The target was the CN hydrolase domain of apolipoprotein N-acyltransferase 1 from Leptospira interrogans serogroup Icterohaemorrhagiae serovar Lai. The site was a largely helical surface, bordered by strands and loops, and the binder was a 74-residue miniprotein with three helices. All structures and binding effects described here came from a structure prediction model, not from laboratory measurements.

Target sequence: LSVLMIQPDTSPGTKDLKADASYLSATMSKVFSLAIPTFENSPSLIVIPESAIPFHGTIDSEENRKEKIYSSTMEGIILYLSKHTGADVLFNELNLDENKLRNQVSLFKNLDGKTERYNKRRLLPFGEYLPMEKNFPFLRSIFQETSRYVPGEFPKLLIGNKIQNQRSFLPPEISKLNEPKTYRYEFSSIVEHTNKIRNLEYSYSILPLLCYEAMFTELVLDYFQNEQKPEVLINITNDSWFDSELEAYQHSGAVRLRAIETGLPLIRSAVSGISEVWDARGIPMIVPIGFHETGTRAFSIRL

Starting binder: MSEEYKLTEEQFEALLEKMKEDYKSNREDYEEQLEENPDDEEARRIYNRYYSAGGSSAALIDFLRDNPDLFIRR

Backbone model:
Amino acid sequence: LSVLMIQPDTSPGTKDLKADASYLSATMSKVFSLAIPTFENSPSLIVIPESAIPFHGTIDSEENRKEKIYSSTMEGIILYLSKHTGADVLFNELNLDENKLRNQVSLFKNLDGKTERYNKRRLLPFGEYLPMEKNFPFLRSIFQETSRYVPGEFPKLLIGNKIQNQRSFLPPEISKLNEPKTYRYEFSSIVEHTNKIRNLEYSYSILPLLCYEAMFTELVLDYFQNEQKPEVLINITNDSWFDSELEAYQHSGAVRLRAIETGLPLIRSAVSGISEVWDARGIPMIVPIGFHETGTRAFSIRL
Amino acid sequence: MSEEYKLTEEQFEALLEKMKEDYKSNREDYEEQLEENPDDEEARRIYNRYYSAGGSSAALIDFLRDNPDLFIRR
């Protein structure tokens, strides 16, 4: 599984994304300028950290339109990135589902143009919900800006479906010279139009961890009680909430332990913290993207 | 800091033009596919959501065109 990970180092997570034209411009320009130069690499998966896309959600429903959560522009961004790379796209969004506001890790699948979504199960106190608000309603008047997210109920793996391009049918030199870089034509029909390259369909399973969920071993272990096993842990986060180098390193250490405990590789993609990749033994697989560094990393995970 | 990640006018126009070309090409491909096979529900789903005039590709293009000052370096 080839992966492109982006760390945009965009500004503060406390601003109103819709009202701040400067934040919108910086975020959009960074996402495009960091992603565009790597389109020629044809990653299988693009990993975008929490809150890096300055829109809310991509579920086009009456409730999401009414609450001004749905963004056709956000869908357009995800589609553009996927179609021009052939990659699936892992990203963060929020949506209403049956009147419940969910904070989500979402996987847009290039093969069929459909999105799988995981609902964050461990919410951030005072940022995403008010503890004891039911018992002490006056707390809302003090913490007026705290969101009203509803925690997800279940562990859910995000399942990607890919067509593996194998060059074993063609000599490496010939494959390099004649291999098409990107097909823009329809998701499933791409397979039918790349007949010079032997393609094997495969799936991969992601254990999603949103923000500080990676700190909680029990949230990870829940996935191992079910029939389908995860193959890679992916943590997407926006460390700018804390804006602390010490906090970033503490979270880095905790996610390393999650990789060791599960015996699985872990990808951590942060907005401005530390973006890194740990193998099953807790050994770094890449040079990390450091605290407040802007950049990308392209790498491969053996599944 | 924010200005260093904005595009030059030339870069922005190149990006926008490429998006328009890609949109037109995909729209035409899906329209042809649906003309030849009107019962292709998967192609119709993708066309309606992504490549029709009301779809998300057009929305992204409109957003960039309507907000050039968000992306262009002064």
């Amino acid at each position: 599984l080839s992966v492109l990970m982006i760390q945009p180092d965009t500004s503060p997570g406390t601003k109103d994304l819709k009202a701040d034209a400067s934040y919108l411009s910086a975020t959009m320009s960074k996402v495009f300028s960091l992603a565009i130069p790597t389109f020629e690499n044809s990653p299988s998966l693009i990993v975008i950290p929490e809150s890096a896309i300055p829109f809310h959600g991509t579920i086009d429903s009456e409730e999401n339109r009414k609450e001004k959560i749905y963004s056709s522009t956000m869908e357009g961004i995800i589609l553009y990135l996927s179609k021009h790379t052939g990659a699936d796209v892992l990203f963060n969004e929020l949506n209403l589902d049956e009147n419940k506001l969910r904070n989500q890790v979402s996987l847009f699948k290039n093969l069929d143009g459909k999105t799988e979504r995981y609902n964050k199960r461990r919410l951030l106190p005072f940022g995403e919900y008010l503890p004891m608000e039911k018992n002490f309603p006056f707390l809302r008047s003090i913490f007026q800006e705290t969101s009203r997210y509803v925690p997800g109920e279940f562990p859910k793996l995000l399942i990607g479906n890919k067509i593996q391009n194998q060059r074993s049918f063609l000599p490496p030199e010939i494959s390099k010279l004649n291999e098409p870089k990107t097909y823009r034509y329809e998701f499933s029909s791409i397979v039918e139009h790349t007949n010079k390259i032997r393609n094997l369909e495969y799936s991969y399973s992601i254990l999603p961890l949103l923000c500080y969920e990676a700190m909680f071993t029990e949230l990870v272990l829940d996935y191992f009680q079910n029939e389908q096993k995860p193959e890679v842990l992916i943590n997407i986060t926006n460390d700018s909430w804390f804006d602390s180098e010490l906090e970033a390193y503490q979270h880095s250490g905790a996610v390393r332990l999650r990789a060791i405990e599960t015996g699985l590789p872990l990808i951590r993609s942060a907005v401005s913290g530390i973006s890194e990749v740990w193998d099953a033994r807790g050994i770094p697989m890449i040079v990390p993207i450091g605290f407040h560094e802007t950049g990308t990393r392209a790498f491969s995970i053996r599944l | 800091m924010s200005e260093e990640y904005k595009l030059t006018e030339e870069q922005f126009e190149a990006l926008l033009e490429k998006m328009k070309e890609d949109y037109k090409s995909n729209r035409e491909d899906y329209e042809e596919q649906l003309e030849e096979n009107p019962d292709d529900e998967e192609a119709r789903r993708i066309y309606n959501r992504y490549y029709s005039a009301g779809g998300s590709s057009a929305a992204l293009i409109d957003f960039l065109r309507d907000n050039p000052d968000l992306f262009i370096r002064r």

At the start, the binder's third helix laid S56, A59, L60 and F63 against the target stretch from S72 to Y80. Its second helix reached target E75, L79 and the strand residues nearby, while its first met Y80 and H84. Each variant carried one mutation in the binder and was compared with the current lead, initially this starting design.

R49M scored far below the starting design. Binder R49, in the second helix, had formed a salt bridge with target E75 and a hydrogen bond to the backbone of T58. With methionine there, the model could not place the binder reliably. Methionine is long but can supply neither interaction, and that loss probably outweighed any relief from moving a positive charge away from target R117.

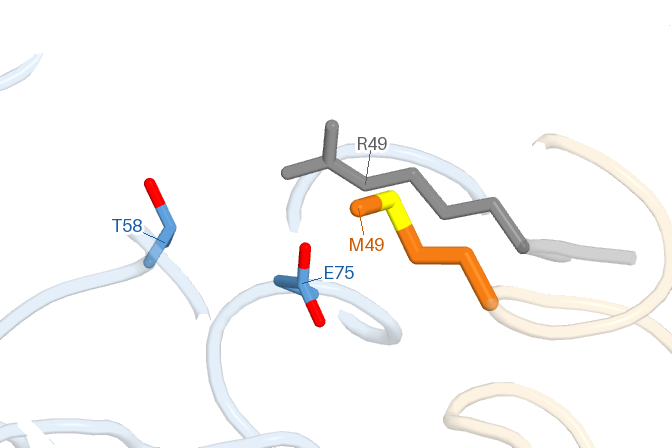
R49M beside target T58 and E75, with the old side chain in gray, the new one in orange and target residues in blue. Each close-up shows one of several predicted models, with close polar atoms joined by dashes; the discussion ignores those that don't recur across predictions.

M19A was much less likely to bind, by the model. The methionine had extended from the first helix to rest against target Y80, and the alanine variant had no dependable binding position. A lone methyl group presumably fell short of the aromatic ring and left a gap.

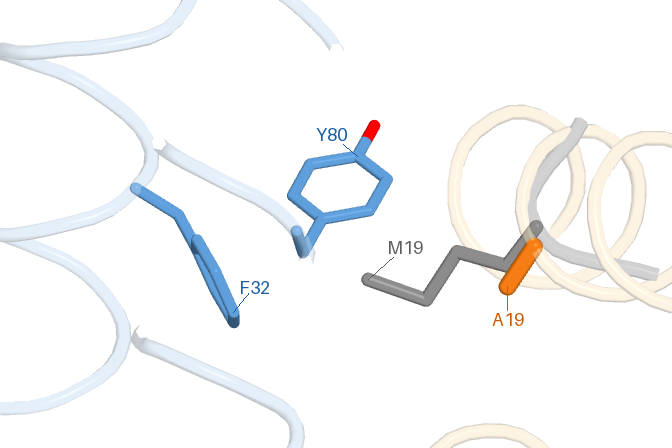
M19A overlaid on the earlier design's pose, with target F32 and Y80.

With Y50F, predicted affinity was higher. Binder Y50, in the second helix, had lain against target L79 and F108 and hydrogen-bonded to the backbone of G113. Phenylalanine gave up that bond, kept both nonpolar contacts and added one with E75, while binder Y5 picked up target S29. The ring seemed to matter more than the hydroxyl, which may have cost more to bury than its hydrogen bond repaid. This variant became the current lead.

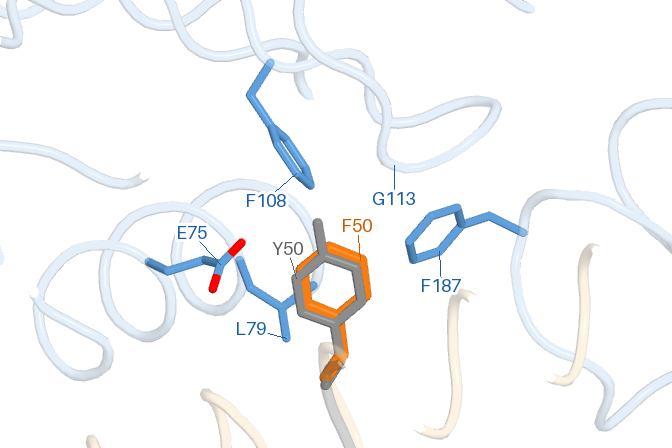
Y50F among target E75, L79, F108, G113 and F187.

M19L made the modelled interface deteriorate sharply. The contact between binder M19 and target Y80 gave way to a complex that could not be predicted with confidence. Leucine is hydrophobic and of similar volume, but shorter and branched. Taken with the alanine result, this suggested that the position needed methionine's reach and flexibility as well as its nonpolar character.

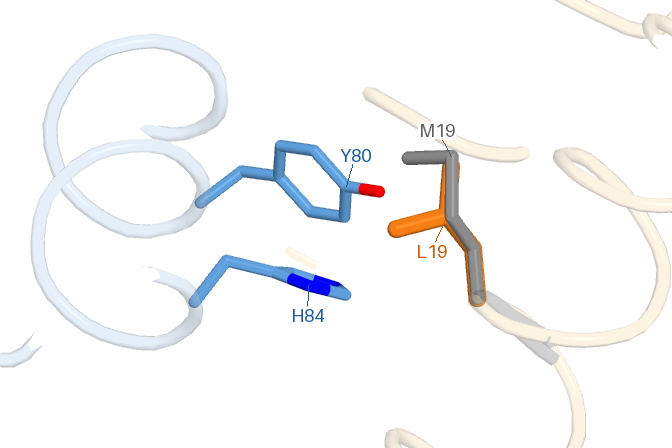
M19L superimposed on the earlier design's pose, near target Y80 and H84.

Predicted affinity fell far below that of the current lead with L15D. Binder L15, in the first helix, had only grazed target Y80, yet the aspartate variant found no reliable placement. So light a contact hardly explained the loss. A charge in a nonpolar spot may have disturbed the binder's own packing, and aspartate is also a poor helix former.

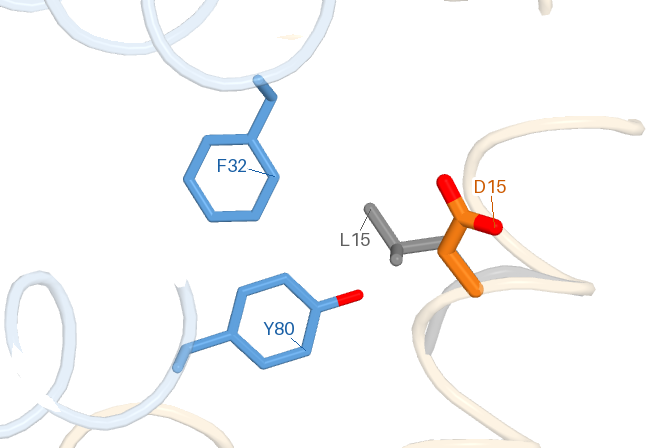
L15D laid onto the earlier design's pose, with target F32 and Y80.

D22H also scored far below the current lead. In that lead, the first-helix aspartate just brushed target H84, and histidine left the binding arrangement uncertain. Losing a negative charge near target K83 might have mattered, as might the added ring, but the contacts did not settle the cause.

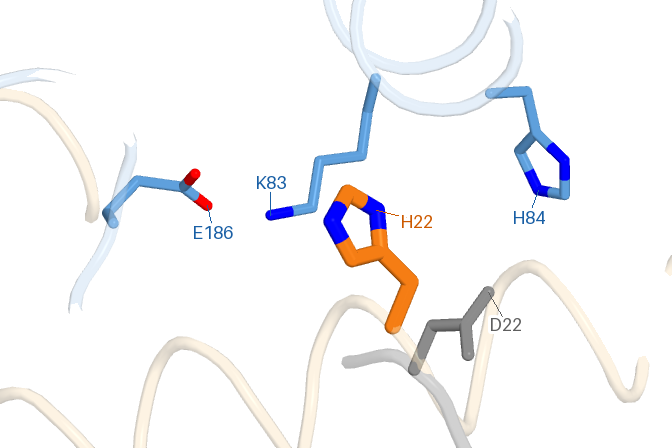
D22H overlaid on the earlier design's pose, beside target K83, H84 and E186.

By the model, S56R was far less likely to bind. The small serine in the binder's third helix had sat against target E75, and no trustworthy complex emerged with arginine. Pairing a positive charge with that glutamate might look attractive, but E75 already had binder R49 as a partner, and there was probably too little room for such a long side chain.

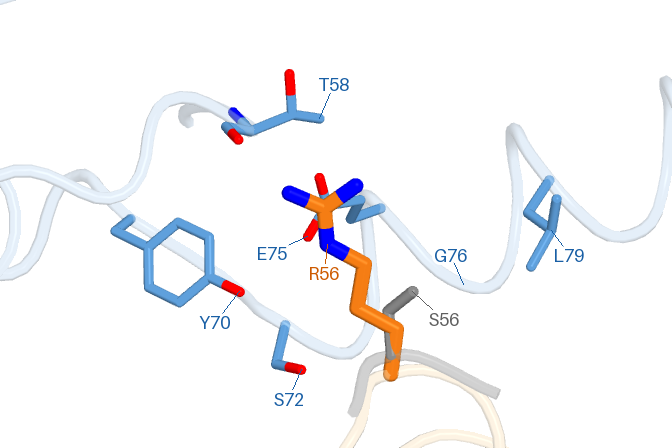
S56R placed on the earlier design's pose, among target S72, E75, G76 and L79.

The modelled interface deteriorated badly with L7D. Binder L7 lay in the loop before the first helix and had no consistent contact with the target, so lost contacts could not explain why the variant lacked a well-defined position. Perhaps the leucine helped hold that loop in place, including the nearby Y5 that touched target K30 and T294.

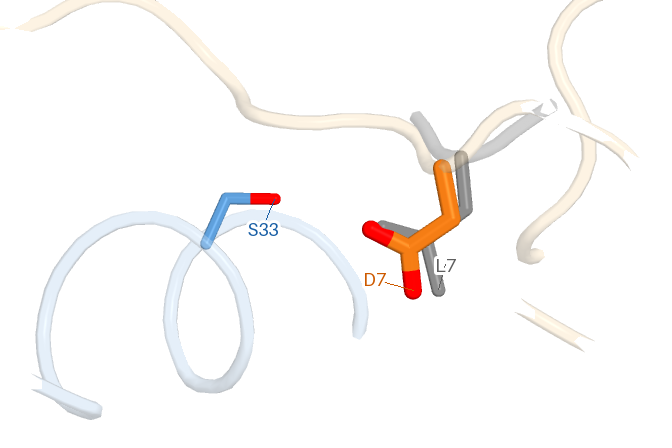
L7D superimposed on the earlier design's pose, with target S33.

Y51A had much lower predicted affinity. The tyrosine, in the second helix, had leaned on target L79, and without it the model was unsure where the binder belonged. Cutting the ring back to a methyl group likely uncovered part of that nonpolar surface and may have removed support for the neighbouring F50.

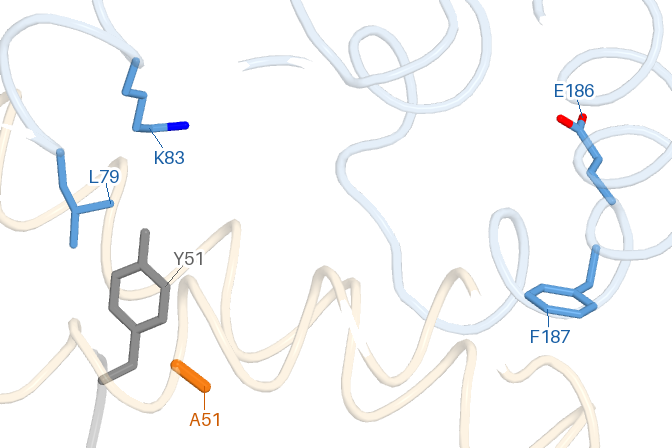
Y51A near target L79, K83, E186 and F187.

R49N scored well below the current lead, by a large margin. Binder R49 had been holding target E75 and the backbone of T58, and the asparagine variant yielded no convincing complex. Asparagine can donate hydrogen bonds but is short and neutral. Since methionine had offered length without charge and fared poorly too, the position appeared to call for a long, positively charged side chain.

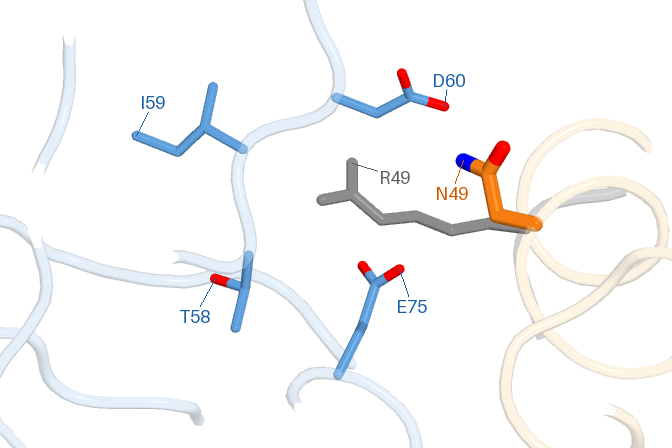
R49N laid onto the earlier design's pose, with target T58, I59, D60 and E75.

L64Y left the binder much less likely to bind, according to the model. This third-helix leucine had made no lasting contact with the target, and the tyrosine variant could not be docked with any certainty. The contacts offered no explanation, although a larger ring with a polar tip could have crowded the binder's core or the nonpolar target surface around F32.

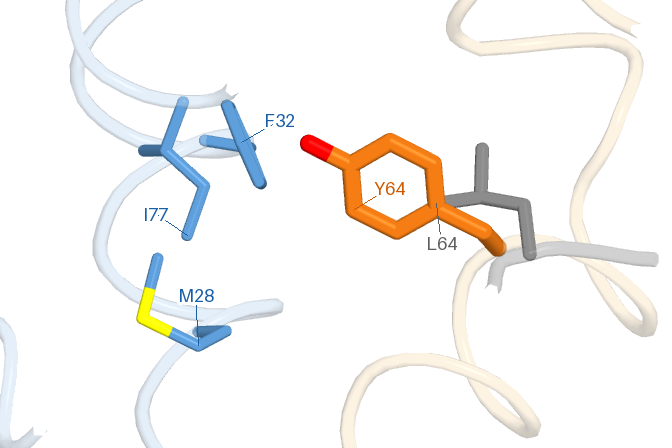
L64Y beside target M28, F32 and I77.

With L15I, the modelled interface improved. Isoleucine touched target Y80 as lightly as leucine had, and the differences appeared elsewhere: binder M19 gained a contact with target F32, while Y5 lost the one with S29. The new branching may have nudged the first helix into a better fit. Together with the aspartate result, this pointed to a nonpolar position whose shape mattered indirectly. The current lead now carried Y50F+L15I.

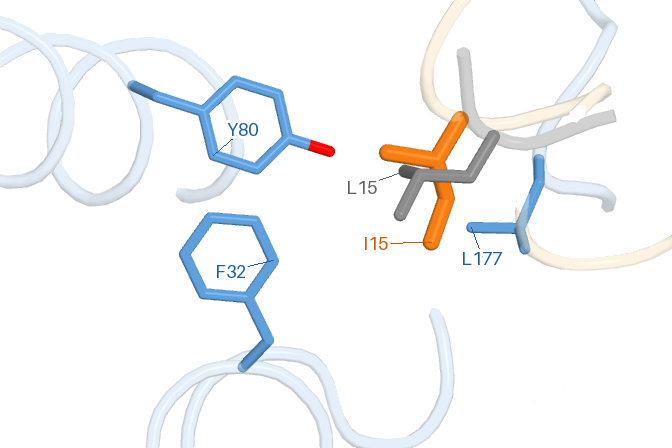
L15I with target F32, Y80 and L177.

Predicted affinity dropped steeply with D22F. By then binder D22 had no persistent target contact, yet phenylalanine left the model without a credible placement. The contacts again did not account for the outcome. Both histidine and phenylalanine removed a negative charge and added a ring, so either feature could have been unwelcome near target K83.

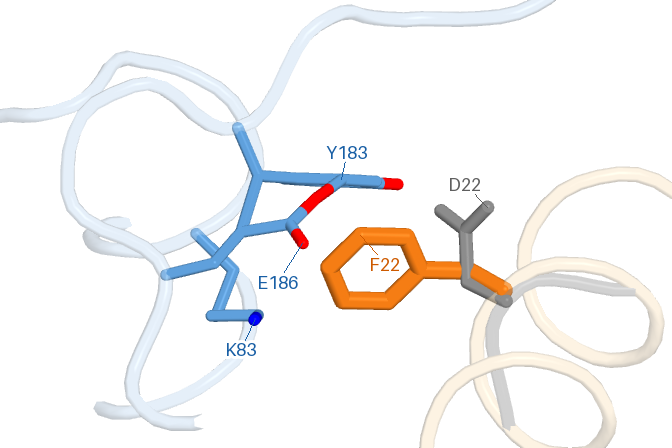
D22F overlaid on the earlier design's pose, near target K83, Y183 and E186.

S57Y scored far above the current lead. The serine, in the third helix, had only skimmed target L79, whereas tyrosine settled against target Y80, and the binder shifted on the site. Binder F50 now reached Y80 too, D22 formed a salt bridge with target K83, and R49 hydrogen-bonded to the backbone of G113.

The shift cost the salt bridge between binder E42 and target K114. R49 also lost its close packing against E75, though it kept that salt bridge and moved away from the like charge of target R117. The gain plausibly came from enclosing Y80 more fully, together with the rearranged polar contacts. The mutation was kept, making the current lead Y50F+L15I+S57Y.

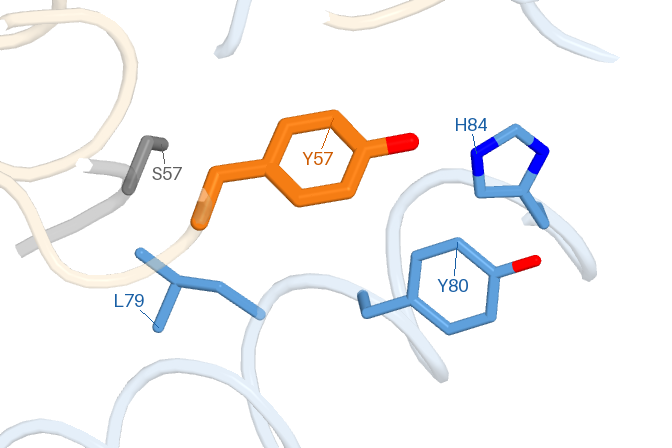
S57Y beside target L79, Y80 and H84.

F50D was far less likely to bind, by the model. Binder F50 had covered target L79 and Y80, but aspartate retained only L79 and the binder moved. Binder M19 lost target F32, I46 lost F187, and R49 lost its salt bridge with E75. A small charged group seemed ill suited to this nonpolar patch, consistent with the earlier preference for phenylalanine over the more polar tyrosine.

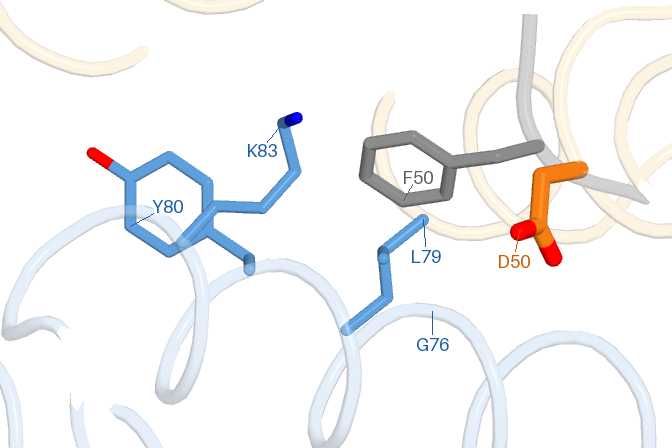
F50D among target G76, L79, Y80 and K83.

F71L caused a large deterioration of the modelled interface. Binder F71, in the loop after the third helix, had rested on target S29 and F32, and with leucine the binder's position became unreliable. Leucine preserved hydrophobicity but probably could not replace the broad aromatic face next to F32.

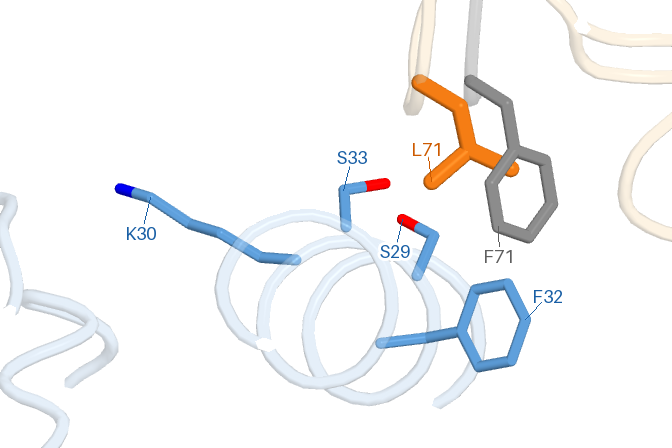
F71L superimposed on the earlier design's pose, with target S29, K30, F32 and S33.

The best design overall was therefore Y50F+L15I+S57Y, which scored far above the starting binder and had a confidently predicted interface.

Final binder: MSEEYKLTEEQFEAILEKMKEDYKSNREDYEEQLEENPDDEEARRIYNRFYSAGGSYAALIDFLRDNPDLFIRR

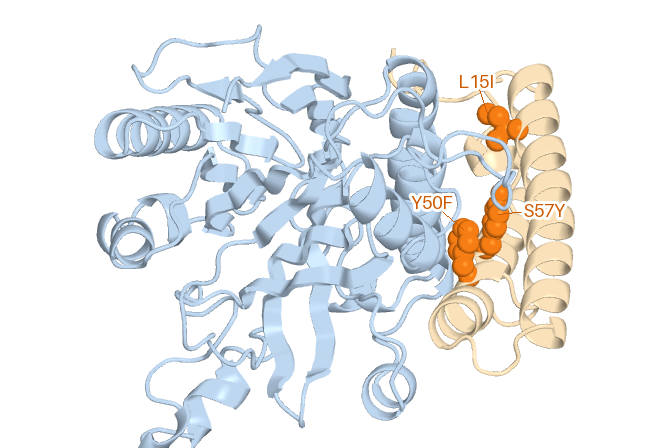
The whole final complex, with the target in pale blue, the binder in pale orange and the side chains changed from the start as orange spheres.

What the predictions favored was, above all, close nonpolar coverage of target F32, L79 and Y80. Binder M19, F50, Y57 and L60 surrounded Y80, while M19, L60, L64 and F71 covered F32. The preferred side chains were a flexible methionine at 19, phenylalanine at 50 and 71, tyrosine at 51 and 57, and isoleucine at 15. Binder Y5, L60 and F63 also made broad contacts, but they were never mutated, so their requirements remained untested.

Around that core, the predictions favored arginine at binder position 49 to pair with target E75, aspartate at 22 to pair with target K83, and the small serine at 56 where the helices came close. The changes to avoid were aspartate in place of the nonpolar residues at 7, 15 and 50, rings at 22, extra bulk at 56 or 64, and shorter side chains at 19, 49, 51 and 71. Even binder residues with little direct contact proved sensitive in the model, so a sparse set of contacts was no assurance that a position could be changed freely.